# Mutations in a nanobody modelled against an RNA polymerase sigma-70 region 4 domain-containing protein

Target sequence: MDTVGAELHAFLIQLGKKPDCVSHKTAHYVEHILHLLSADDEETLLHFYGIFGHRQETLKSLADERKISMEELAAQIAKHLRQLAITPEWQMVKNLIHPQ

Starting nanobody, numbered sequentially along the chain: QVQLQESGGGLVQAGGSLRLSCAASGRTFSTEAMGWFRKAPGKEREFVAAIDVDNGNTYYADSVKGRFAFSRDNAKNTVYLQMNSLKPEDTAVYYCVALKLIKPGLTINRLYAYWGQGTQVTVSS

Folding the sequences together gives this model.
């Protein structure tokens, strides 16, 4: 797993599994950061992680629906995470969640 | 649309201090957070410090904790970065950044980072 997107990936996993354990403010900002992606790419992430009111789907289900392999979809998801993780928007927001 | 102007950079000896300022201007300015990033030659852009505009909480990169202090003057739409105990590795161009929620046209809100022009800080050994 590429370390550039790992922190964002971990946050999205936690948001999908335990939404009460993440800051509502951070989740709100992340929701708007996802809008930097195309609508189709955003929809893929929303369903892969099961966040912001979307039902979580398996990698296989999403890949089958899109008529690509699970490996190809995983690579696309990793690419989107990297695209978001390098943005100043994410870099600022992720640092707002570390107590000082 | 929003304009950020940094000032206060310069040349200083190791162990010295500088105070950076960033003035924000614009007619429909709505800011969620302000912060500082820095870029040294040959290195990736690095987070330095931020302030949450709602609650005033400040956040720092580990490399600057205890040495740098972020403050804000609400009346002047200005933030400051007090940099103490400066080290040669603090040498960089420092950029002010504002994080805003805006609605481009009639679309949904998006979160954007706006950047200043940068101010050079050089710390000689």
């Amino acid at each position: 797993m590429d370390t550039v997107g790992a922190e964002l990936h971990a946050f999205l996993i936690q948001l999908g599994k335990k939404p009460d354990c993440v800051s509502h403010k951070t989740a709100h900002y992340v929701e708007h950061i996802l809008h930097l992606l195309s609508a189709d790419d955003e929809e893929t992430l929303l369903h892969f992680y099961g966040i912001f009111g979307h039902r979580q789907e398996t990698l296989k289900s999403l890949a089958d629906e899109r008529k690509i392999s699970m490996e190809e979809l995983a690579a696309q998801i990793a690419k989107h995470l990297r695209q978001l993780a390098i943005t100043p928007e994410w870099q600022m927001v992720k640092n707002l969640i570390h107590p000082q | 649309q929003v304009q950020l102007q940094e000032s206060g950079g310069g040349l200083v000896q190791a162990g010295g201090s500088l105070r950076l300022s960033c003035a924000a201007s614009g007619r429909t300015f709505s800011t969620e957070a302000m912060g500082w990033f820095r870029k040294a030659p040959g290195k990736e852009r690095e987070f330095v410090a931020a302030i949450d505009v709602d609650n005033g909480n400040t956040y720092y990169a580990d490399s600057v904790k205890g040495r740098f202090a972020f403050s804000r003057d609400n009346a002047k739409n200005t933030v400051y970065l007090q940099m103490n105990s400066l080290k040669p590795e603090d040498t960089a161009v420092y950029y002010c950044v504002a994080l805003k929620l805006i609605k481009p046209g009639l679309t949904i809100n998006r979160l954007y980072a706006y950047w200043g022009q940068g101010t050079q800080v050089t710390v000689s050994s």

All structures and binding outcomes described here are computed, and none is an assay result.

## Ala113Leu

Predicted binding is greatly improved by Ala113Leu, and this variant becomes the template. Like alanine, the CDR3 leucine rests against target Pro88 and Glu89 and forms a backbone hydrogen bond to Glu89. Its larger side chain probably fills this site more completely. Binder Phe47 also reaches target Met92, although hydrogen bonds to target Tyr29 and His32 are lost.

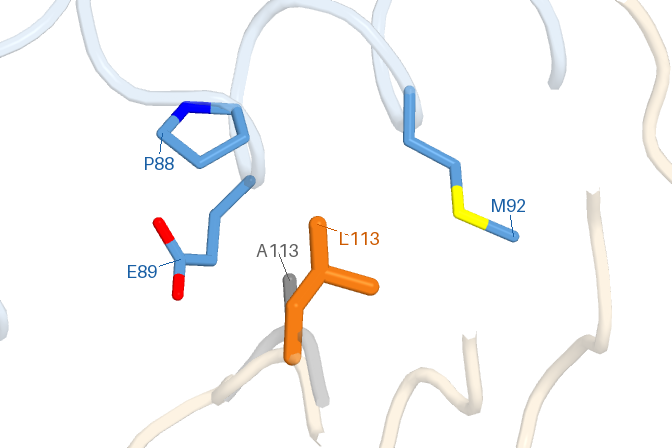
Ala113Leu beside target Pro88, Glu89 and Met92, with the old side chain in gray, the new one in orange and target residues in blue. The close-ups each come from a single predicted structure, whose polar contacts are dashed; the discussion ignores those that don't recur across predictions.

## Leu99Met, Leu101Ile and Ile108Leu

Together, these CDR3 mutations improve predicted binding and are carried forward. Leu99 touched only target Met92, whereas the longer methionine also reaches Tyr29 and Leu96. Ile101 extends its position's contact from target His32 to His28 and Tyr29, and Leu108 keeps the contact with His35. Broader nonpolar packing is a plausible cause, though no mutation can be credited individually.

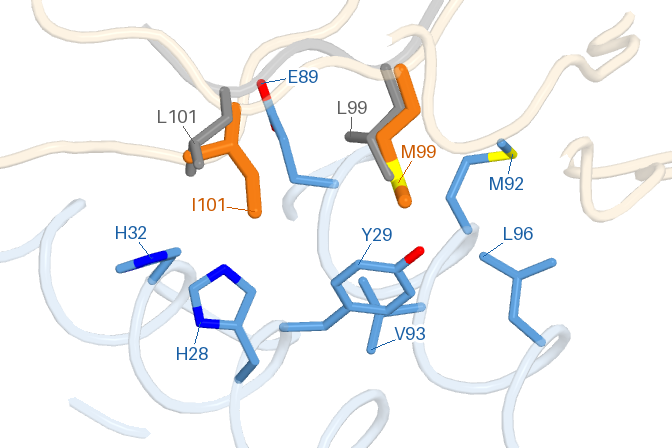
Leu99Met and Leu101Ile among target His28, Tyr29, His32, Met92 and Leu96.

## Leu111Lys

Leu111Lys greatly reduces predicted binding, and the template is retained. The CDR3 leucine lay against target Tyr29, His32, Ile33 and Glu89, while lysine only grazes Glu89 and forms no salt bridge with it. Binder Asp52 also loses its salt bridge to target Lys25, although binder Glu32 gains one. The site appears to suit a compact hydrophobic group better than a charged one.

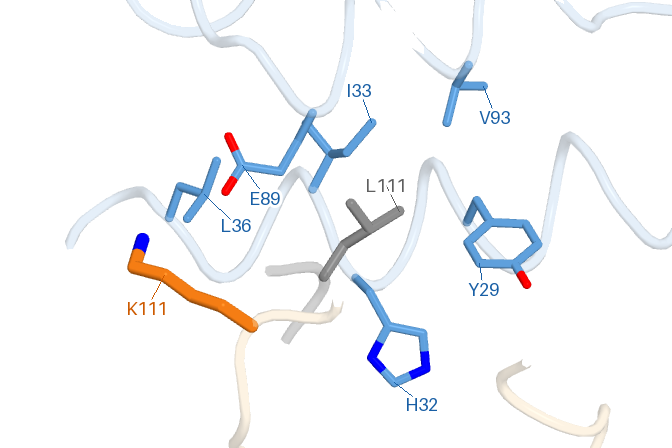
Leu111Lys with target Tyr29, His32, Ile33 and Glu89.

## Gly35Asp, Asp52Ser and Tyr59Leu

This variant shows greatly reduced predicted binding and is discarded. The nanobody adopts a different pose, in which CDR1 Asp35 hydrogen-bonds to target His28 and Tyr29, far from the Met92 that glycine grazed. In CDR2, Ser52 lacks the salt bridge to target Lys25, and position 59 moves from Asn95 and Leu96 to His24 and Lys25. Which mutation drives the rearrangement is unresolved.

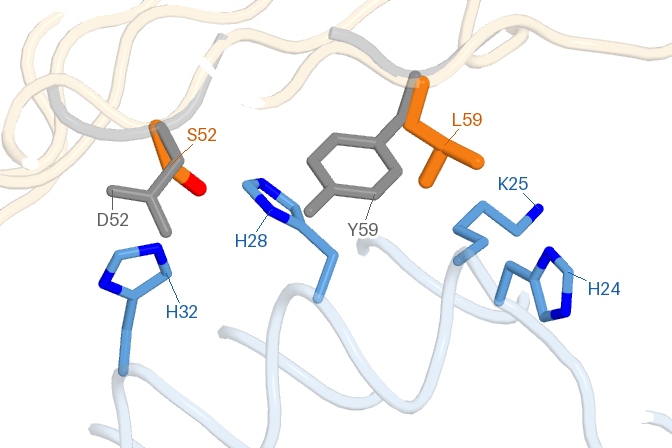
Tyr59Leu and Asp52Ser near target His24, Lys25, His28 and His32, with the old binder laid onto the new pose.

## Asp54Gln, Tyr59Leu and Ile101Ser

A large reduction in predicted binding follows these mutations, so none is kept. Neutral Gln54 gives up the salt bridge to target Lys25, and the small Ser101 retains Tyr29 but loses His28 and His32. As the pose shifts, Leu59 leaves target Leu96 to lie against Lys94 and Asn95, and binder Phe47 and Ala50 separate from Met92. Lost charge pairing and lost packing may both contribute.

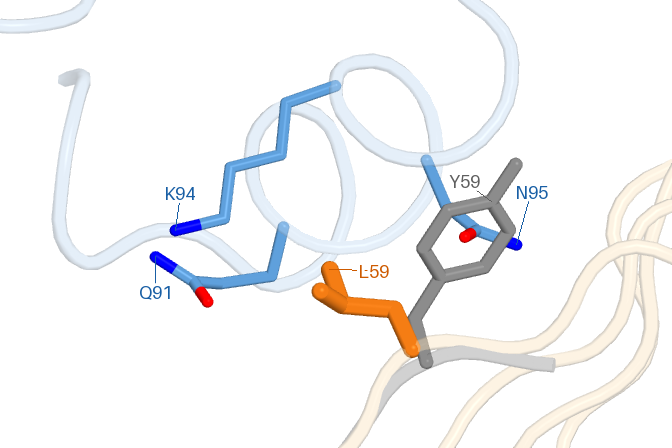
Tyr59Leu near target Gln91, Lys94 and Asn95, with the old binder laid onto the new pose.

## Tyr59Asp

On its own, Tyr59Asp greatly reduces predicted binding and is not adopted. Tyrosine covered target Asn95 and Leu96, but aspartate touches only Asn95, and binder Ala33 and Met99 also lose Leu96. A negative charge may be poorly accommodated beside this partly nonpolar surface, with no salt bridge to offset the cost of shedding water.

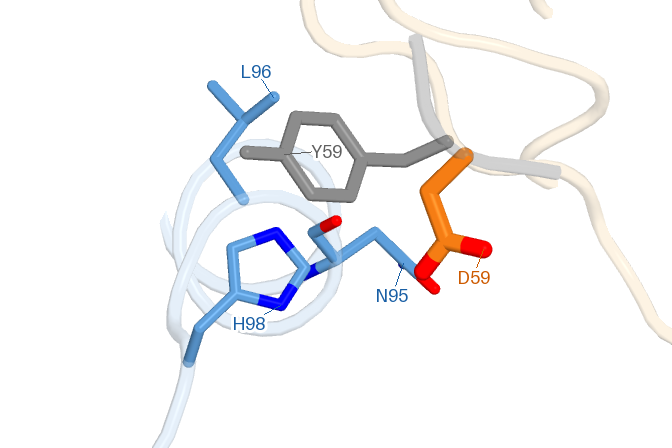
Tyr59Asp beside target Asn95, Leu96 and His98.

## Tyr59Asn, Leu111Tyr and Leu113Phe

Predicted binding is greatly reduced by this combination, leaving the template in place. Asn59 hydrogen-bonds to target Asn95, Gln100 and the His98 backbone, but it loses Leu96, as do binder Ala33 and Met99. Tyr111 keeps target His32 and Glu89 while losing Tyr29 and Ile33, and Phe113 has the same partners as leucine. The added hydrogen bonds seem insufficient to offset the lost packing.

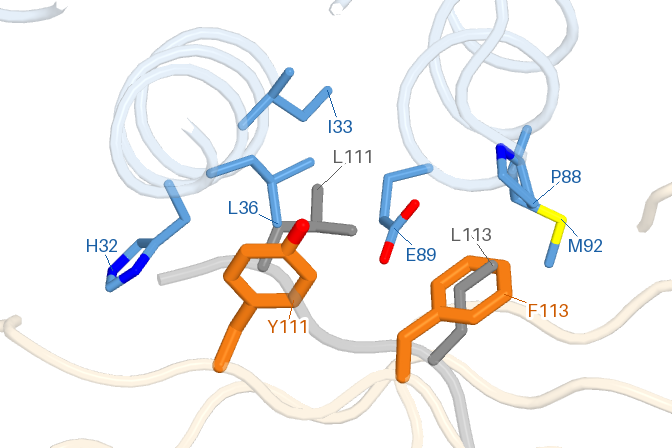
Leu111Tyr and Leu113Phe near target His32, Ile33, Pro88, Glu89 and Met92, with the old binder laid onto the new pose.

## Asp52Gln, Val97Leu and Leu108Phe

These mutations reduce predicted binding and are set aside. Gln52 exchanges the salt bridge to target Lys25 for contact with Leu96. In CDR3, Leu97 and Phe108 keep their respective partners, target Met92 and His35, while binder Ile101 loses His28 and Leu111 loses Ile33. The missing charge pair is a likely contributor, although the larger side chains may also disturb the fit.

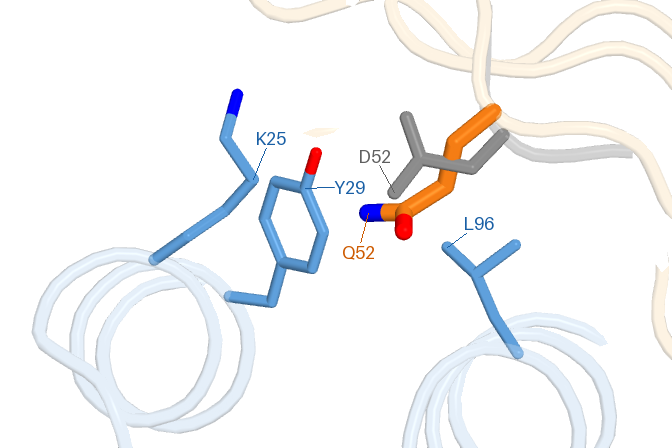
Asp52Gln with target Lys25, Tyr29 and Leu96.

## Asp54Asn, Tyr59Arg and Tyr112Glu

Predicted binding is essentially unchanged, and the template stands. Asn54 only brushes target Lys25, so its salt bridge is gone. Arg59 leaves Leu96 but lies along target Asn95 and Gln100 and hydrogen-bonds to the Asn95 and His98 backbone. CDR3 position 112 loses only a marginal contact with Glu89. Either the Asp54 salt bridge is dispensable or arginine compensates for it.

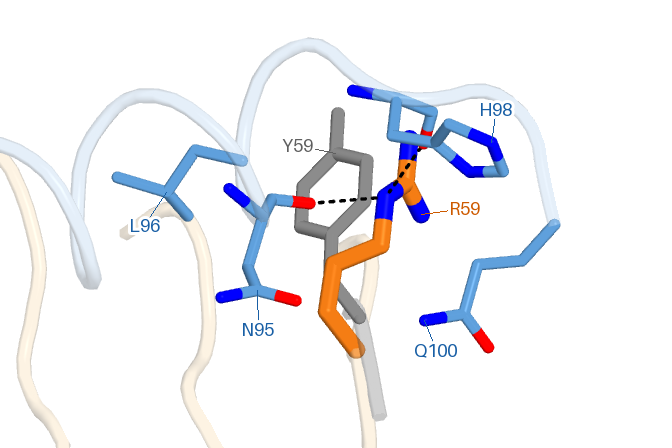
Tyr59Arg beside target Asn95, Leu96, His98 and Gln100.

## Pro104Val, Leu106Gly and Asn109Thr

With these CDR3 mutations, predicted binding is improved, and the variant becomes the template. Asn109 only skimmed target His32 and His35, whereas the threonine forms a hydrogen bond to His32. Positions 104 and 106 make no lasting target contact before or after, and binder Leu108 and Leu111 lose His35 and Ile33, respectively. The new bond may explain the gain, but altered loop flexibility could also matter.

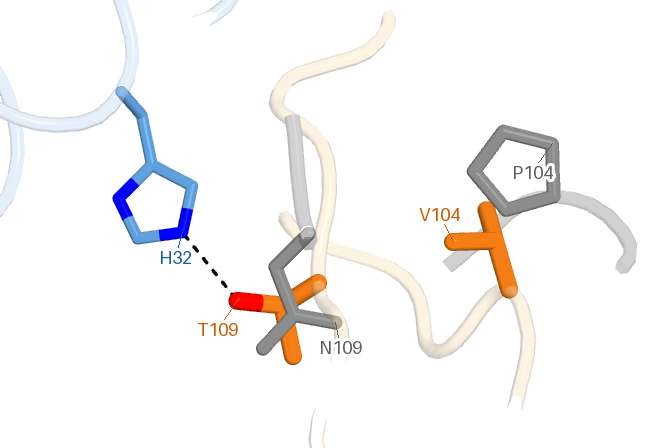
Asn109Thr and Pro104Val, shown with target His32.

## Asn55Asp, Asn57Asp and Tyr112Thr

This variant leaves predicted binding about the same and is not carried forward. Neither the CDR2 positions 55 and 57 nor CDR3 position 112 holds a steady contact with the target in either design. The added negative charges presumably remain exposed to solvent, where they have little influence.

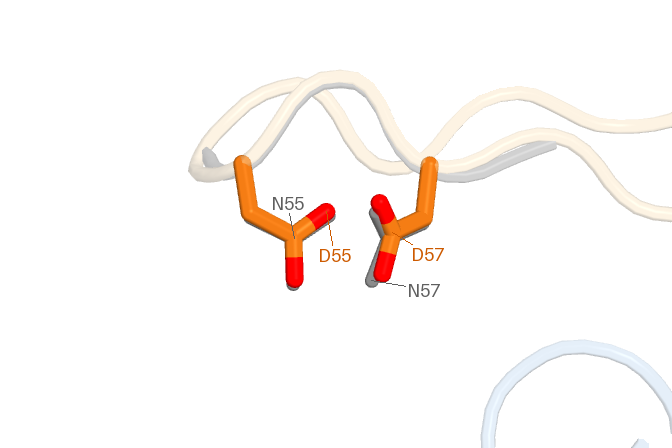
Asn55Asp and Asn57Asp, with no target residue close enough to be drawn.

## Ile101Met

Predicted binding is reduced by Ile101Met, so isoleucine stays. Methionine keeps target His28 and His32 but loses Tyr29, and binder Leu111 shifts from His32 and Glu89 toward Tyr29 and Ile33. Since both side chains are hydrophobic, shape is the likelier explanation: the branched, less flexible isoleucine may fit these aromatic rings more closely.

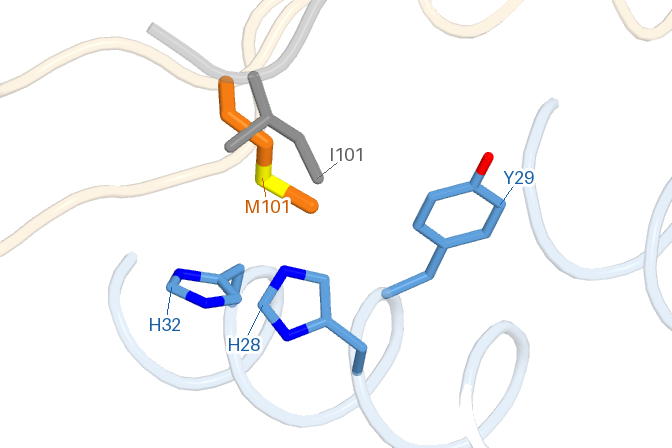
Ile101Met against target His28, Tyr29 and His32.

## Thr58Ile, Tyr59Lys and Leu113Lys

The combination greatly reduces predicted binding and is dropped. Lys113 forms a salt bridge with target Glu89 but loses leucine's contact with Met92. In CDR2, Lys59 retains only target Asn95, giving up Leu96 and Gln100, and Ile58 loses a faint contact with Gln100. Binder Phe47 and Ala33 also part from Met92 and Leu96, respectively, suggesting that the charge pair cannot replace the nonpolar packing.

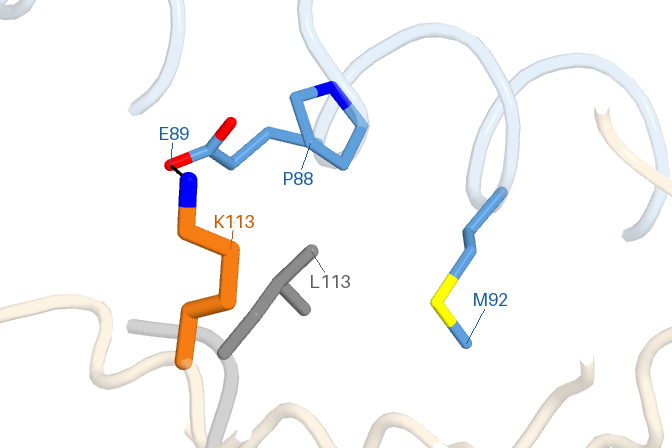
Leu113Lys beside target Pro88, Glu89 and Met92.

## Tyr59Thr, Thr109Ile and Leu113Met

Predicted binding is reduced here, and the template is kept. Thr59 hydrogen-bonds to the target Asn95 backbone but no longer reaches Leu96 or Gln100. Ile109, which lacks a hydroxyl, lies against target His32 and bonds to it through the backbone, while Met113 preserves leucine's partners. Binder Phe37 and Ala50 lose Met92, and Met99 loses Leu96. The contacts do not single out a responsible mutation.

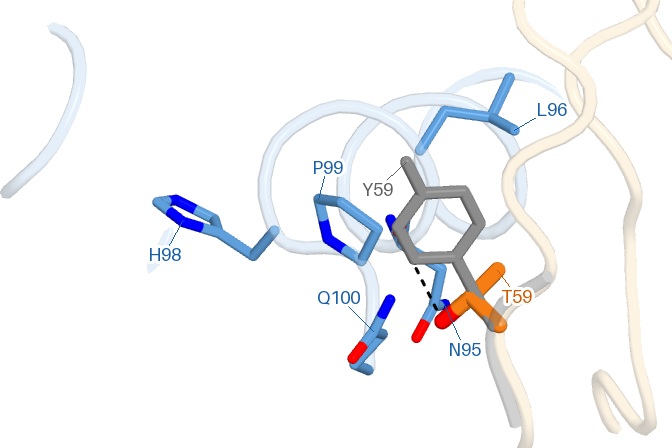
Tyr59Thr near target Asn95, Leu96, His98 and Gln100.

## Ile102Pro

Ile102Pro leaves predicted binding effectively unchanged and is not retained. Neither residue engages the target steadily. Nearby, binder Leu108 gains contact with His32, Arg110 settles against His35, and Thr109 now bonds to His32 through its backbone. CDR3 appears to absorb the more rigid proline through small adjustments.

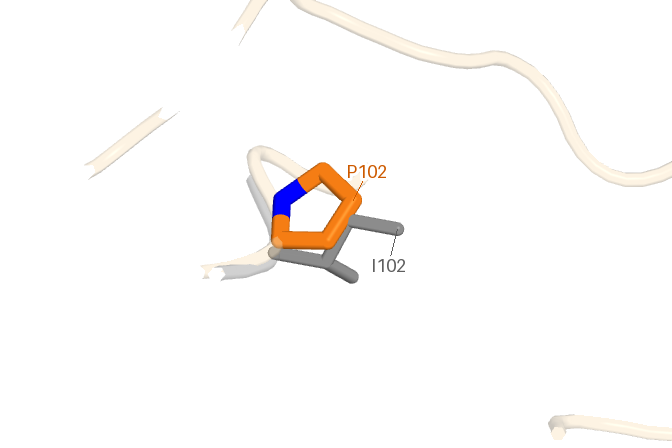
Ile102Pro, with no target residue near enough to be drawn.

## Gly35Ser, Tyr59Ser and Arg110Glu

Predicted binding is about level with that of the template, which remains in place. Ser35 makes firmer contact with target Met92 than glycine did. Ser59 hydrogen-bonds to the Asn95 backbone but loses Leu96 and Gln100, and CDR3 Glu110 loses arginine's hydrogen bond to the His35 backbone. Packing by binder Phe47, Ala50 and Met99 also thins. The contacts do not explain why these losses are tolerated, but the result shows that a ring at position 59 is not always required.

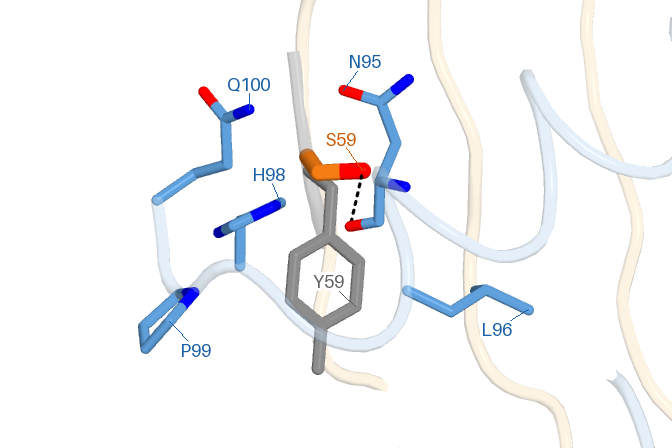
Tyr59Ser near target Asn95, Leu96, His98 and Gln100.

## The final design and what the target favors

The best design carries Leu99Met, Leu101Ile, Pro104Val, Leu106Gly, Ile108Leu, Asn109Thr and Ala113Leu, all in CDR3. Its interface is confidently modelled, and its predicted binding is greatly improved over the start.

Final sequence: QVQLQESGGGLVQAGGSLRLSCAASGRTFSTEAMGWFRKAPGKEREFVAAIDVDNGNTYYADSVKGRFAFSRDNAKNTVYLQMNSLKPEDTAVYYCVAMKIIKVGGTLTRLYLYWGQGTQVTVSS

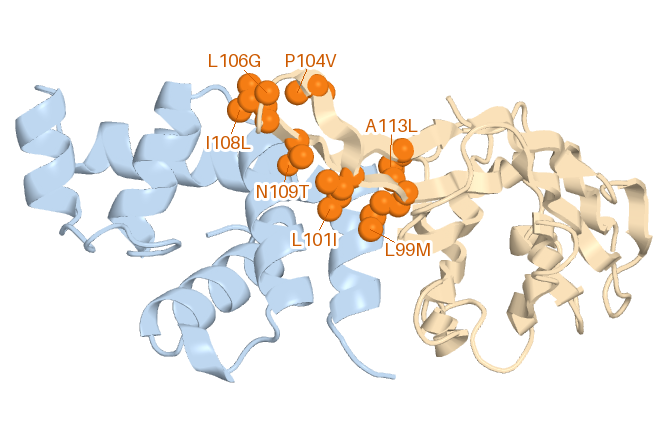
The final complex, with the target in pale blue, the binder in pale orange and side chains that differ from the start as orange spheres.

The predictions favor aliphatic side chains of suitable shape against the target's helices. The clearest cases, each tested alone, are binder Leu113 against target Pro88, Glu89 and Met92, Leu111 beside His32 and Glu89, and Ile101 against His28, Tyr29 and His32. Binder Met99 spans target Tyr29, Met92 and Leu96, while framework Phe37, Phe47 and Trp115 cover the stretch from Pro88 to Asn95.

Among polar contacts, the predictions support keeping binder Asp52 paired with target Lys25 and Thr109 hydrogen-bonded to His32, although neither is tested in isolation. The bonds from binder Asp54 and Arg110 can be lost in some combinations. Tyrosine is the best-supported residue at binder position 59, against target Asn95, Leu96 and Gln100, with arginine and serine tolerated alongside other mutations.

The predictions disfavor aspartate at binder position 59, methionine at 101 and lysine at 111, and probably lysine at 113 despite the nearby target Glu89. More generally, they give no support to trading nonpolar packing for additional hydrogen bonds or salt bridges.